# Designing a minibinder against a DUF6968 protein

The binder covers a helical face of its target, a DUF6968 domain-containing protein from Streptomyces tubercidicus, and extends toward a neighboring strand and loop. This surface mixes nonpolar side chains with charges of both signs. All structures and outcomes described here come from computational prediction, and none has been tested experimentally.

Target sequence, possibly a single domain of the protein: MAMVYELGEVMAERELEAVTRDGGRTPVVVKLGTPHPDPLGTGEDWCCPHQILGLGDENVLAAFGVDSLQAFLMATRSLKAHLAERSAAASVTLTWLGQPHLGRLNIYPEPE

Starting design, a 73-residue minibinder: SMSLEEKIKRLEELIKKYGVEVEPPPSDSPKDIIIMYLVAVNKVMKKIRPRDKEVQKFLLDLLDDLEKELEKQ

Co-folded model of the target and the binder:
Amino acid sequence: MAMVYELGEVMAERELEAVTRDGGRTPVVVKLGTPHPDPLGTGEDWCCPHQILGLGDENVLAAFGVDSLQAFLMATRSLKAHLAERSAAASVTLTWLGQPHLGRLNIYPEPE
Amino acid sequence: SMSLEEKIKRLEELIKKYGVEVEPPPSDSPKDIIIMYLVAVNKVMKKIRPRDKEVQKFLLDLLDDLEKELEKQ
Repeated sequence: MAMVYELGEVMAERELEAVTRDGGRTPVVVKLGTPHPDPLGTGEDWCCPHQILGLGDENVLAAFGVDSLQAFLMATRSLKAHLAERSAAASVTLTWLGQPHLGRLNIYPEPE
Repeated sequence: SMSLEEKIKRLEELIKKYGVEVEPPPSDSPKDIIIMYLVAVNKVMKKIRPRDKEVQKFLLDLLDDLEKELEKQ
């Protein structure tokens, strides 16, 4: 990613566990920054920074929208996709509260 | 109206048009392939202006389809 976004103020986060094939458990933290006008654009679009810690690359990600709500919703879709990719690449199962699908927040527990 | 296969073909055209780099899936399993496409859609979205409503709607519809397919895996 050529452009760098900062996470800024965290508005939401969730701790997951990555369960390895050996049954080991390591924490994975998902952070969602407060949506804000895109500082690297024309000022018409919104950016929602987000980050995954403890599973793969820890760089800050960005999603975009025409308003803060759309940027936020796109960030949740981005987190879902990246968590799926990284958990597959690392051969781990992501769980929340010990369950792969508890909570219905859709920041990727394992599909049913 | 468009089938998932037709949507994927259009996604591949957008990937090429915008020069998006897509990592190959770690295996040929349907789950890994679907995940690759989910990430690809998100990468393409970063190249599309949010105000481009037709392309945005297409990408969101495709995300919905891909997430449904992933749940079947």

The binder meets this surface through its second and third helices and the loop between them. At each step, a script makes substitutions in the best design so far, called the parent, and the variant is compared with it. Substitutions always refer to the binder.

## The second and third helices

The first step is V39I+R51K. Binder V39, in the second helix, rests against target A81 and E85, while R51, in the loop, forms a salt bridge with target D45 and touches V66. Predicted binding is reduced. The variant cannot be placed on the target with confidence, so neither substitution can be singled out.

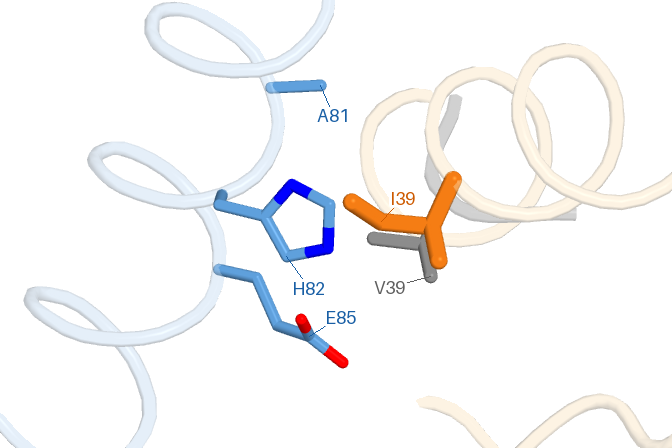
V39I beside target A81, H82 and E85, with the old side chain in gray, the new one in orange and target residues in blue. Here and below, any dashes link polar atoms that lie close in one sampled model; the text goes by what most predictions agree on, which may be fewer bonds.

M45V+L60F alters one residue on each helix, both in contact with target M74. The variant is a poorer predicted binder, with no reliable binding geometry. Shortening one side chain while enlarging the other may spoil their joint fit around the methionine.

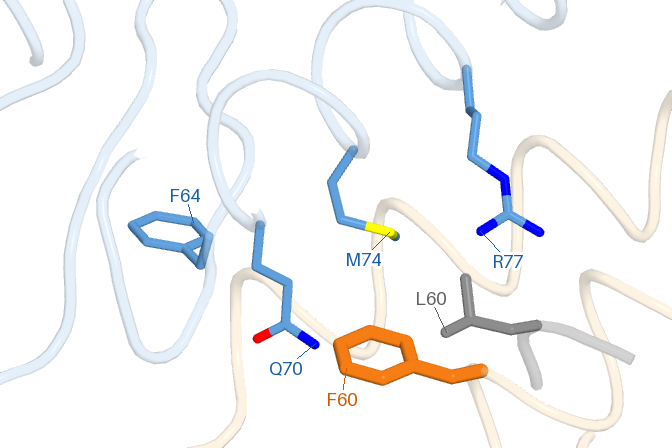
L60F with target F64, Q70, M74 and R77.

In K46E+Q56D, the lysine at the end of the second helix lies against target F64, and the glutamine in the third has no lasting target contact. The pair is predicted to strengthen binding greatly and becomes the parent.

The binder shifts on the target. E46 hydrogen-bonds to the backbone of target A62, touches L61, and uses its own backbone to bond with Y5. Binder R49 gains a salt bridge with target D38 and a contact with M3, and V39 reaches target H82, while binder P50 leaves target F64, G65 and V66. D56 makes no steady contact. A carboxylate can accept a backbone hydrogen bond where a lysine side chain cannot, which makes E46 the likelier contributor, although it is not tested alone.

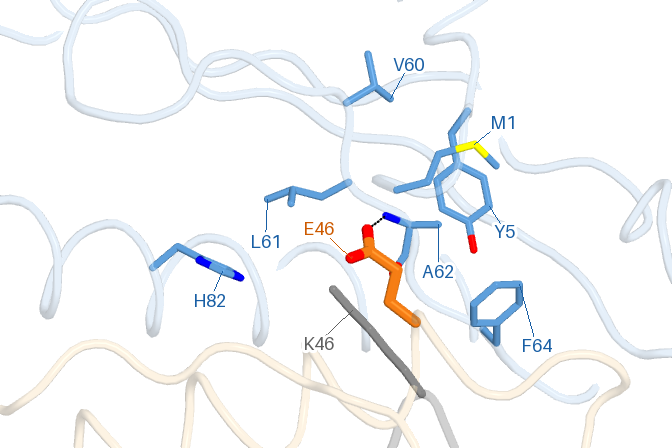
K46E with target Y5, L61, A62 and F64.

E67Y replaces a third-helix glutamate that forms a salt bridge with target R77. This substitution is computed to be strongly unfavorable, and the binder's position becomes uncertain. Tyrosine is bulkier and uncharged, so the lost charge pairing is a plausible cause.

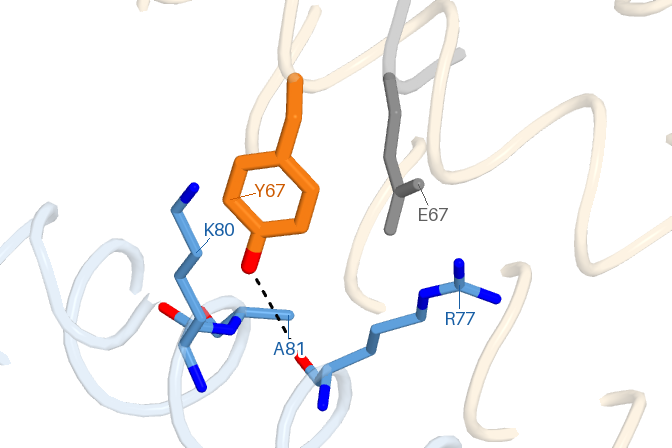
E67Y near target R77, K80 and A81.

The next step, E23Q+E46I, changes a loop residue that only grazes target E85, along with the glutamate bonded to target Y5 and A62. Binding is predicted to weaken. Q23 remains peripheral, while I46 lies against target Y5, A62, A63 and F64 without either hydrogen bond. Binder P26 and M45 also gain contacts with target A89 and F64, respectively. The added packing apparently fails to compensate for the polar interactions.

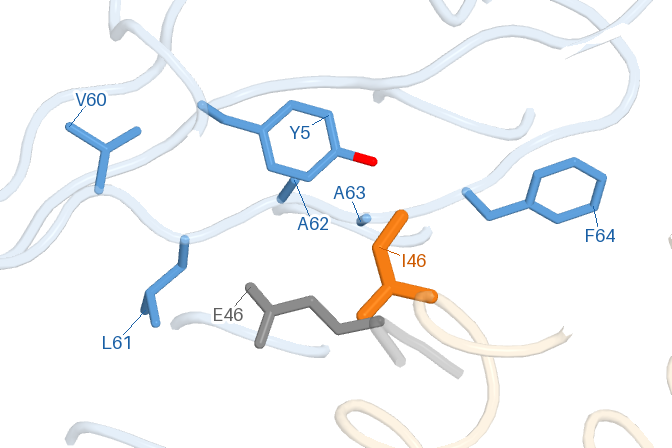
E46I with target Y5, A62, A63 and F64.

I35T+E67M removes an isoleucine that covers target A84 and E85, together with the glutamate paired with target R77. The result is a much poorer predicted binder with no dependable placement. Methionine, like tyrosine, cannot form the salt bridge, though the smaller, more polar threonine may also contribute.

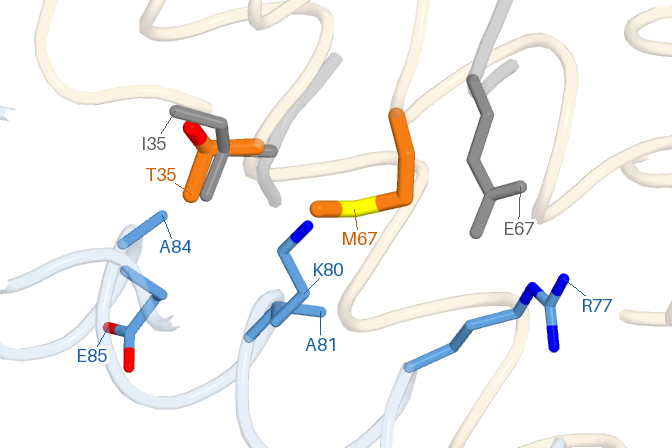
E67M and I35T with target R77, K80, A84 and E85.

Binder L63, in the third helix, contacts target M74 and R77. With L63I alone, predicted binding is sharply reduced. Isoleucine touches the same residues, so the contacts do not explain the loss. Its branch next to the backbone may suit the helix or the local packing less well.

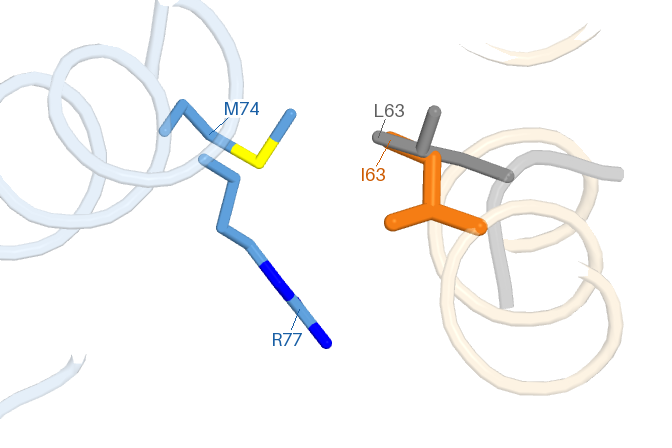
L63I beside target M74 and R77.

V39I+E46Y changes the valine over target A81, H82 and E85 and the glutamate that meets target Y5, L61 and A62. Together they are computed to be highly unfavorable. No trustworthy complex emerges, and either added bulk or the missing carboxylate could be responsible.

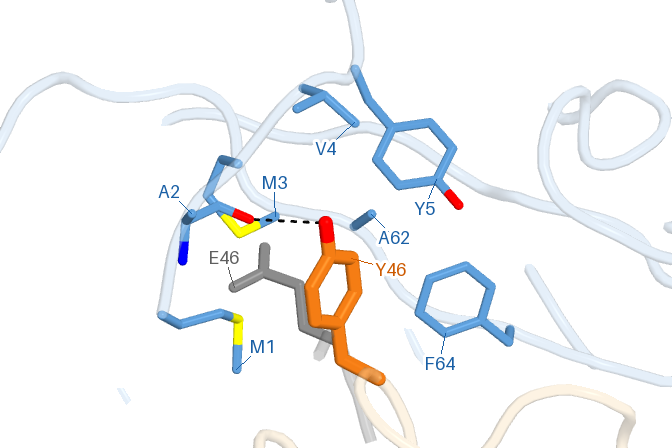
E46Y near target M3, Y5, A62 and F64.

L63E puts a charge in place of the leucine against target M74 and R77. It is predicted to weaken binding severely, leaving the binding geometry unresolved. Despite the nearby arginine, this site seems to need nonpolar packing, and the isoleucine result suggests that shape matters too.

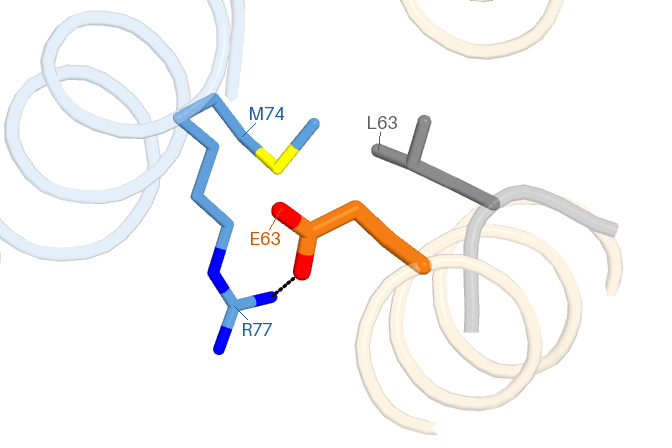
L63E beside target M74 and R77.

## The second helix and its flanking loops

V39L+R51K again replaces the valine facing target A81, H82 and E85, along with the loop arginine, which in this parent touches target F64. Predicted binding falls steeply, and the variant has no well-defined position. Leucine may crowd the target helix, but the effect of the lysine cannot be separated.

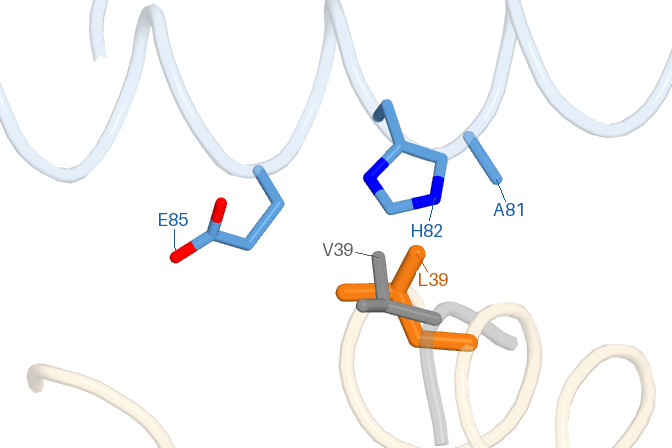
V39L with target A81, H82 and E85.

N42T changes a second-helix asparagine that rests on target S78. The variant is a poorer predicted binder. Threonine keeps that contact and adds a hydrogen bond to target H82, but binder M45 loses target M74, and E46 exchanges target L61 for F64. The new bond may be worth less than the packing it disturbs.

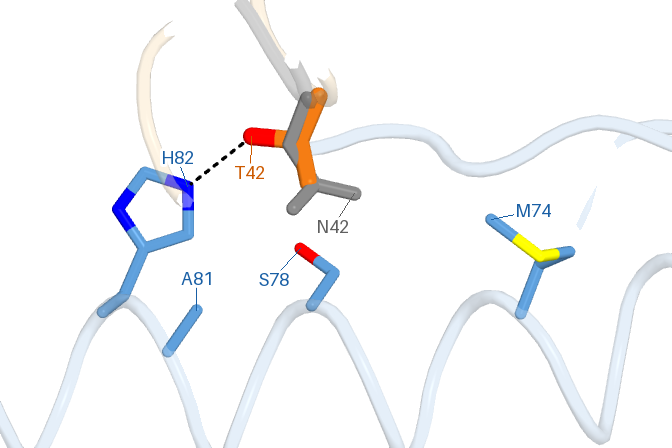
N42T with target M74, S78, A81 and H82.

In R51Y+D56E, the arginine starts against target F64 and the aspartate has no steady partner on the target. The combination is computed to be very unfavorable. Y51 hydrogen-bonds to the backbone of target L40 and G41 and touches G41 and T42, while E56 still lacks a partner. Binder K53 gains a salt bridge with target D45, and R49 loses target M3. These mostly added contacts offer no clear explanation for the decline.

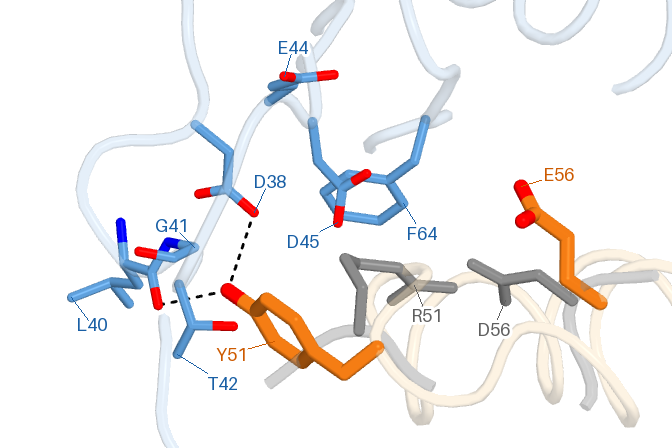
R51Y and D56E with target L40, G41, T42, D45 and F64.

E23K+P26A alters the loop before the second helix, where the glutamate brushes target E85 and the proline touches A88. Predicted binding is improved, and both substitutions are carried forward. K23 and A26 keep those same contacts, while binder E46, R49 and L63 lose target L61, M3 and M74, respectively. The contacts do not account for the gain. Relief of repulsion near target E85 and a more flexible loop are both possible reasons.

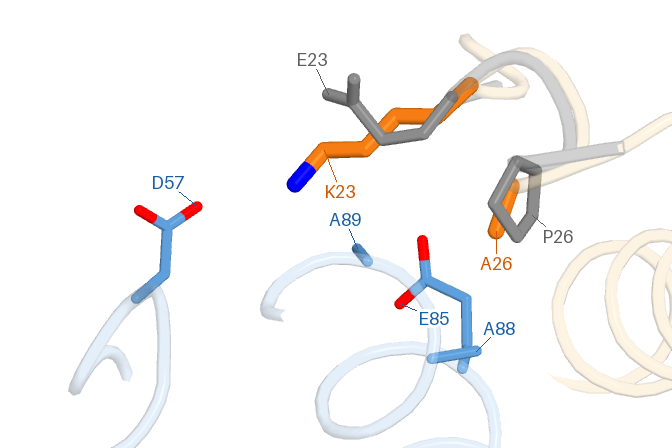
P26A and E23K with target E85, A88 and A89.

V39I now appears by itself, at the valine lying over target A81, H82 and E85. It gives a far poorer predicted binder. Isoleucine keeps these neighbors, but binder E46 loses its hydrogen bond to target A62, even as binder L38, E46 and L63 gain target A81, F64 and M74, respectively. The extra methyl group may displace the helix enough to break that bond, a crowding effect that could also apply to leucine.

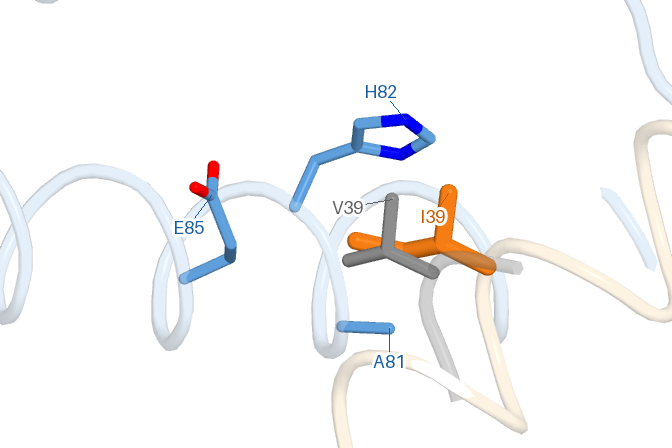
V39I with target A81, H82 and E85.

V39I+R49I combines that substitution with replacement of a loop arginine that hydrogen-bonds to target Y5, pairs with D38 and touches F64. Binding is predicted to be much weaker, with no credible docking arrangement. Isoleucine cannot make the arginine's polar interactions, but V39I is damaging enough alone to obscure their value.

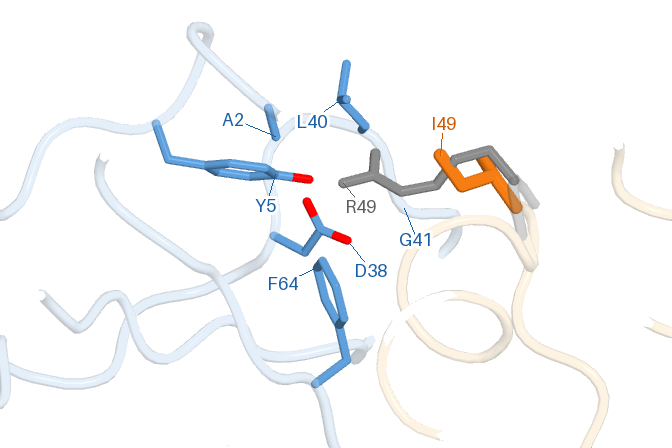
R49I near target Y5, D38, L40 and F64.

## The rim and center of the interface

K43A+K68F replaces a second-helix lysine at the fringe of target H82 and a third-helix lysine without steady target contact. Predicted binding is essentially unchanged, and the parent is retained. Neither new residue engages the target, and binder R49 loses its hydrogen bond to target Y5. Both positions, and that bond, appear to matter little.

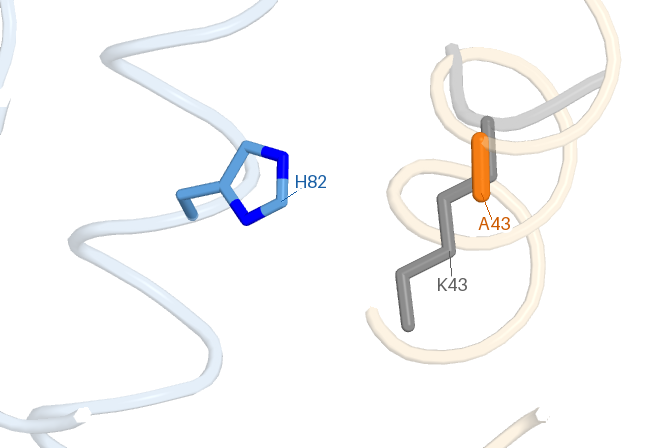
K43A near target H82.

A26K+E46K changes the alanine touching target A88 and restores lysine in place of the glutamate bonded to the target A62 backbone. The variant is a much poorer predicted binder whose placement is unreliable. This agrees with a role for the carboxylate, although K26 could share responsibility.

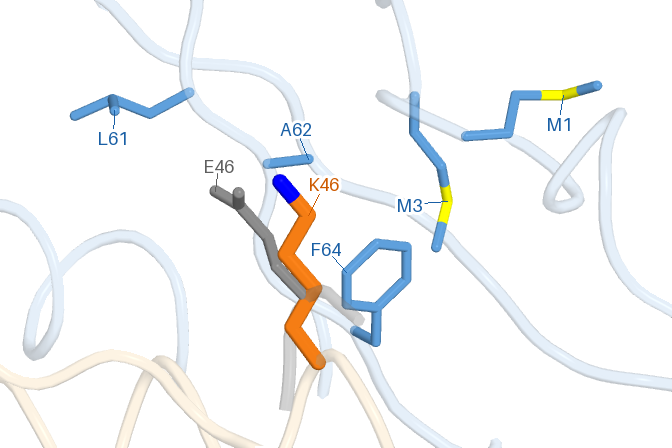
E46K with target L61, A62 and F64.

R49L+L63E replaces the arginine that meets target Y5, D38 and F64 and the leucine against target R77. Predicted binding is greatly reduced, and the complex is poorly defined. Since L63E is already very unfavorable in an earlier parent, this says little about position 49.

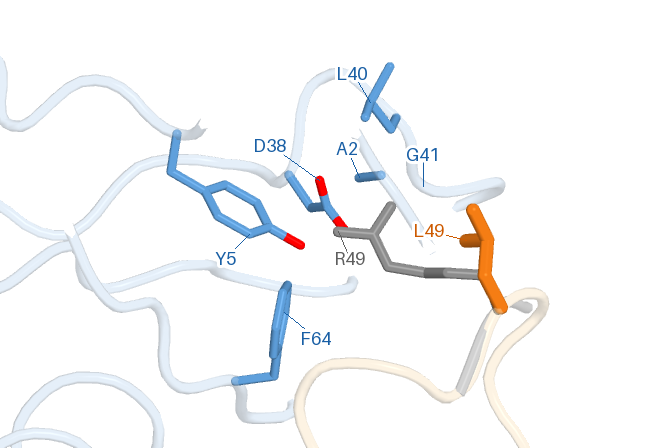
R49L near target Y5, D38 and F64, with the variant laid onto the earlier design's pose.

N42F places an aromatic ring where asparagine touches target S78. It is predicted to strengthen binding and is kept. F42 spreads across target M74, R77, S78 and A81, and binder L63 regains target M74, while R49 loses target F64. The ring probably fills space along the target helix that neither asparagine nor threonine can cover.

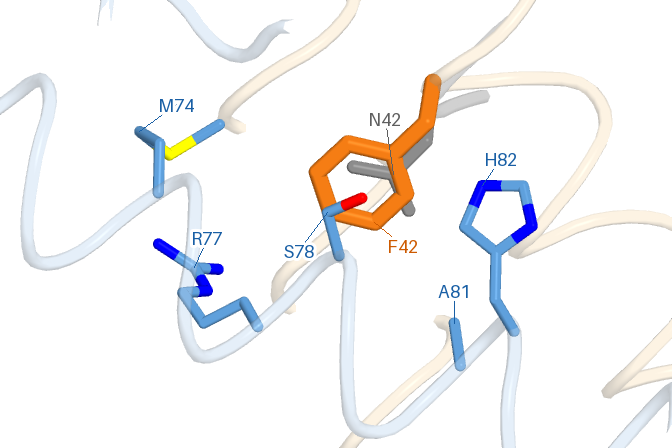
N42F with target M74, R77, S78 and A81.

## The interface as a whole

The best design carries E23K+P26A+N42F+K46E+Q56D. It is a far better predicted binder than the starting design, and its interface is modelled with confidence.

Final sequence: SMSLEEKIKRLEELIKKYGVEVKPPASDSPKDIIIMYLVAVFKVMEKIRPRDKEVDKFLLDLLDDLEKELEKQ

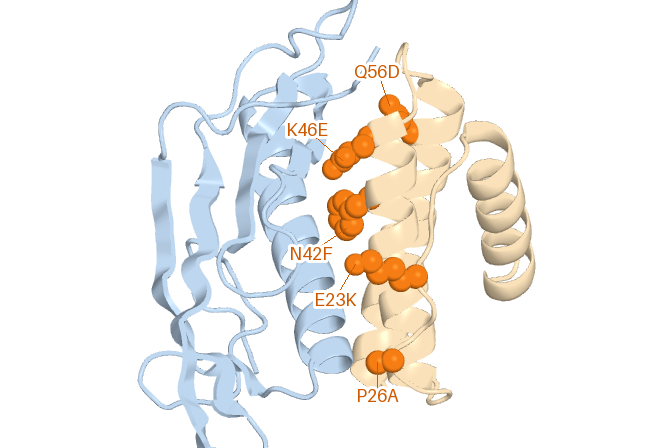
The final complex, with the target in pale blue, the binder in pale orange and side chains that differ from the start as orange spheres.

The predictions favor a closely fitted nonpolar surface along the target helix. Single substitutions support a large aromatic at binder position 42, a compact valine at 39 and leucine at 63. Binder M45 and L60 complete the packing around target M74, and I35 covers target A84 and E85, though these positions are tested only in pairs.

Around this center, the predictions favor specific polar partners. Binder E67 pairs with target R77, as does the untested binder D64. Glutamate at binder position 46 reaches the backbone of target A62, and binder R49 pairs with target D38, with R51 nearby against target D45 and F64. The evidence for these last three positions comes from combined substitutions, as does that for K23 with A26 at the far edge.

The changes to avoid, on these predictions, are added bulk at binder position 39, isoleucine or an acid at 63, threonine at 42, and loss of the carboxylate at 67 and probably at 46. Extra contacts are not enough in themselves, since several variants gain them and still have weaker predicted binding.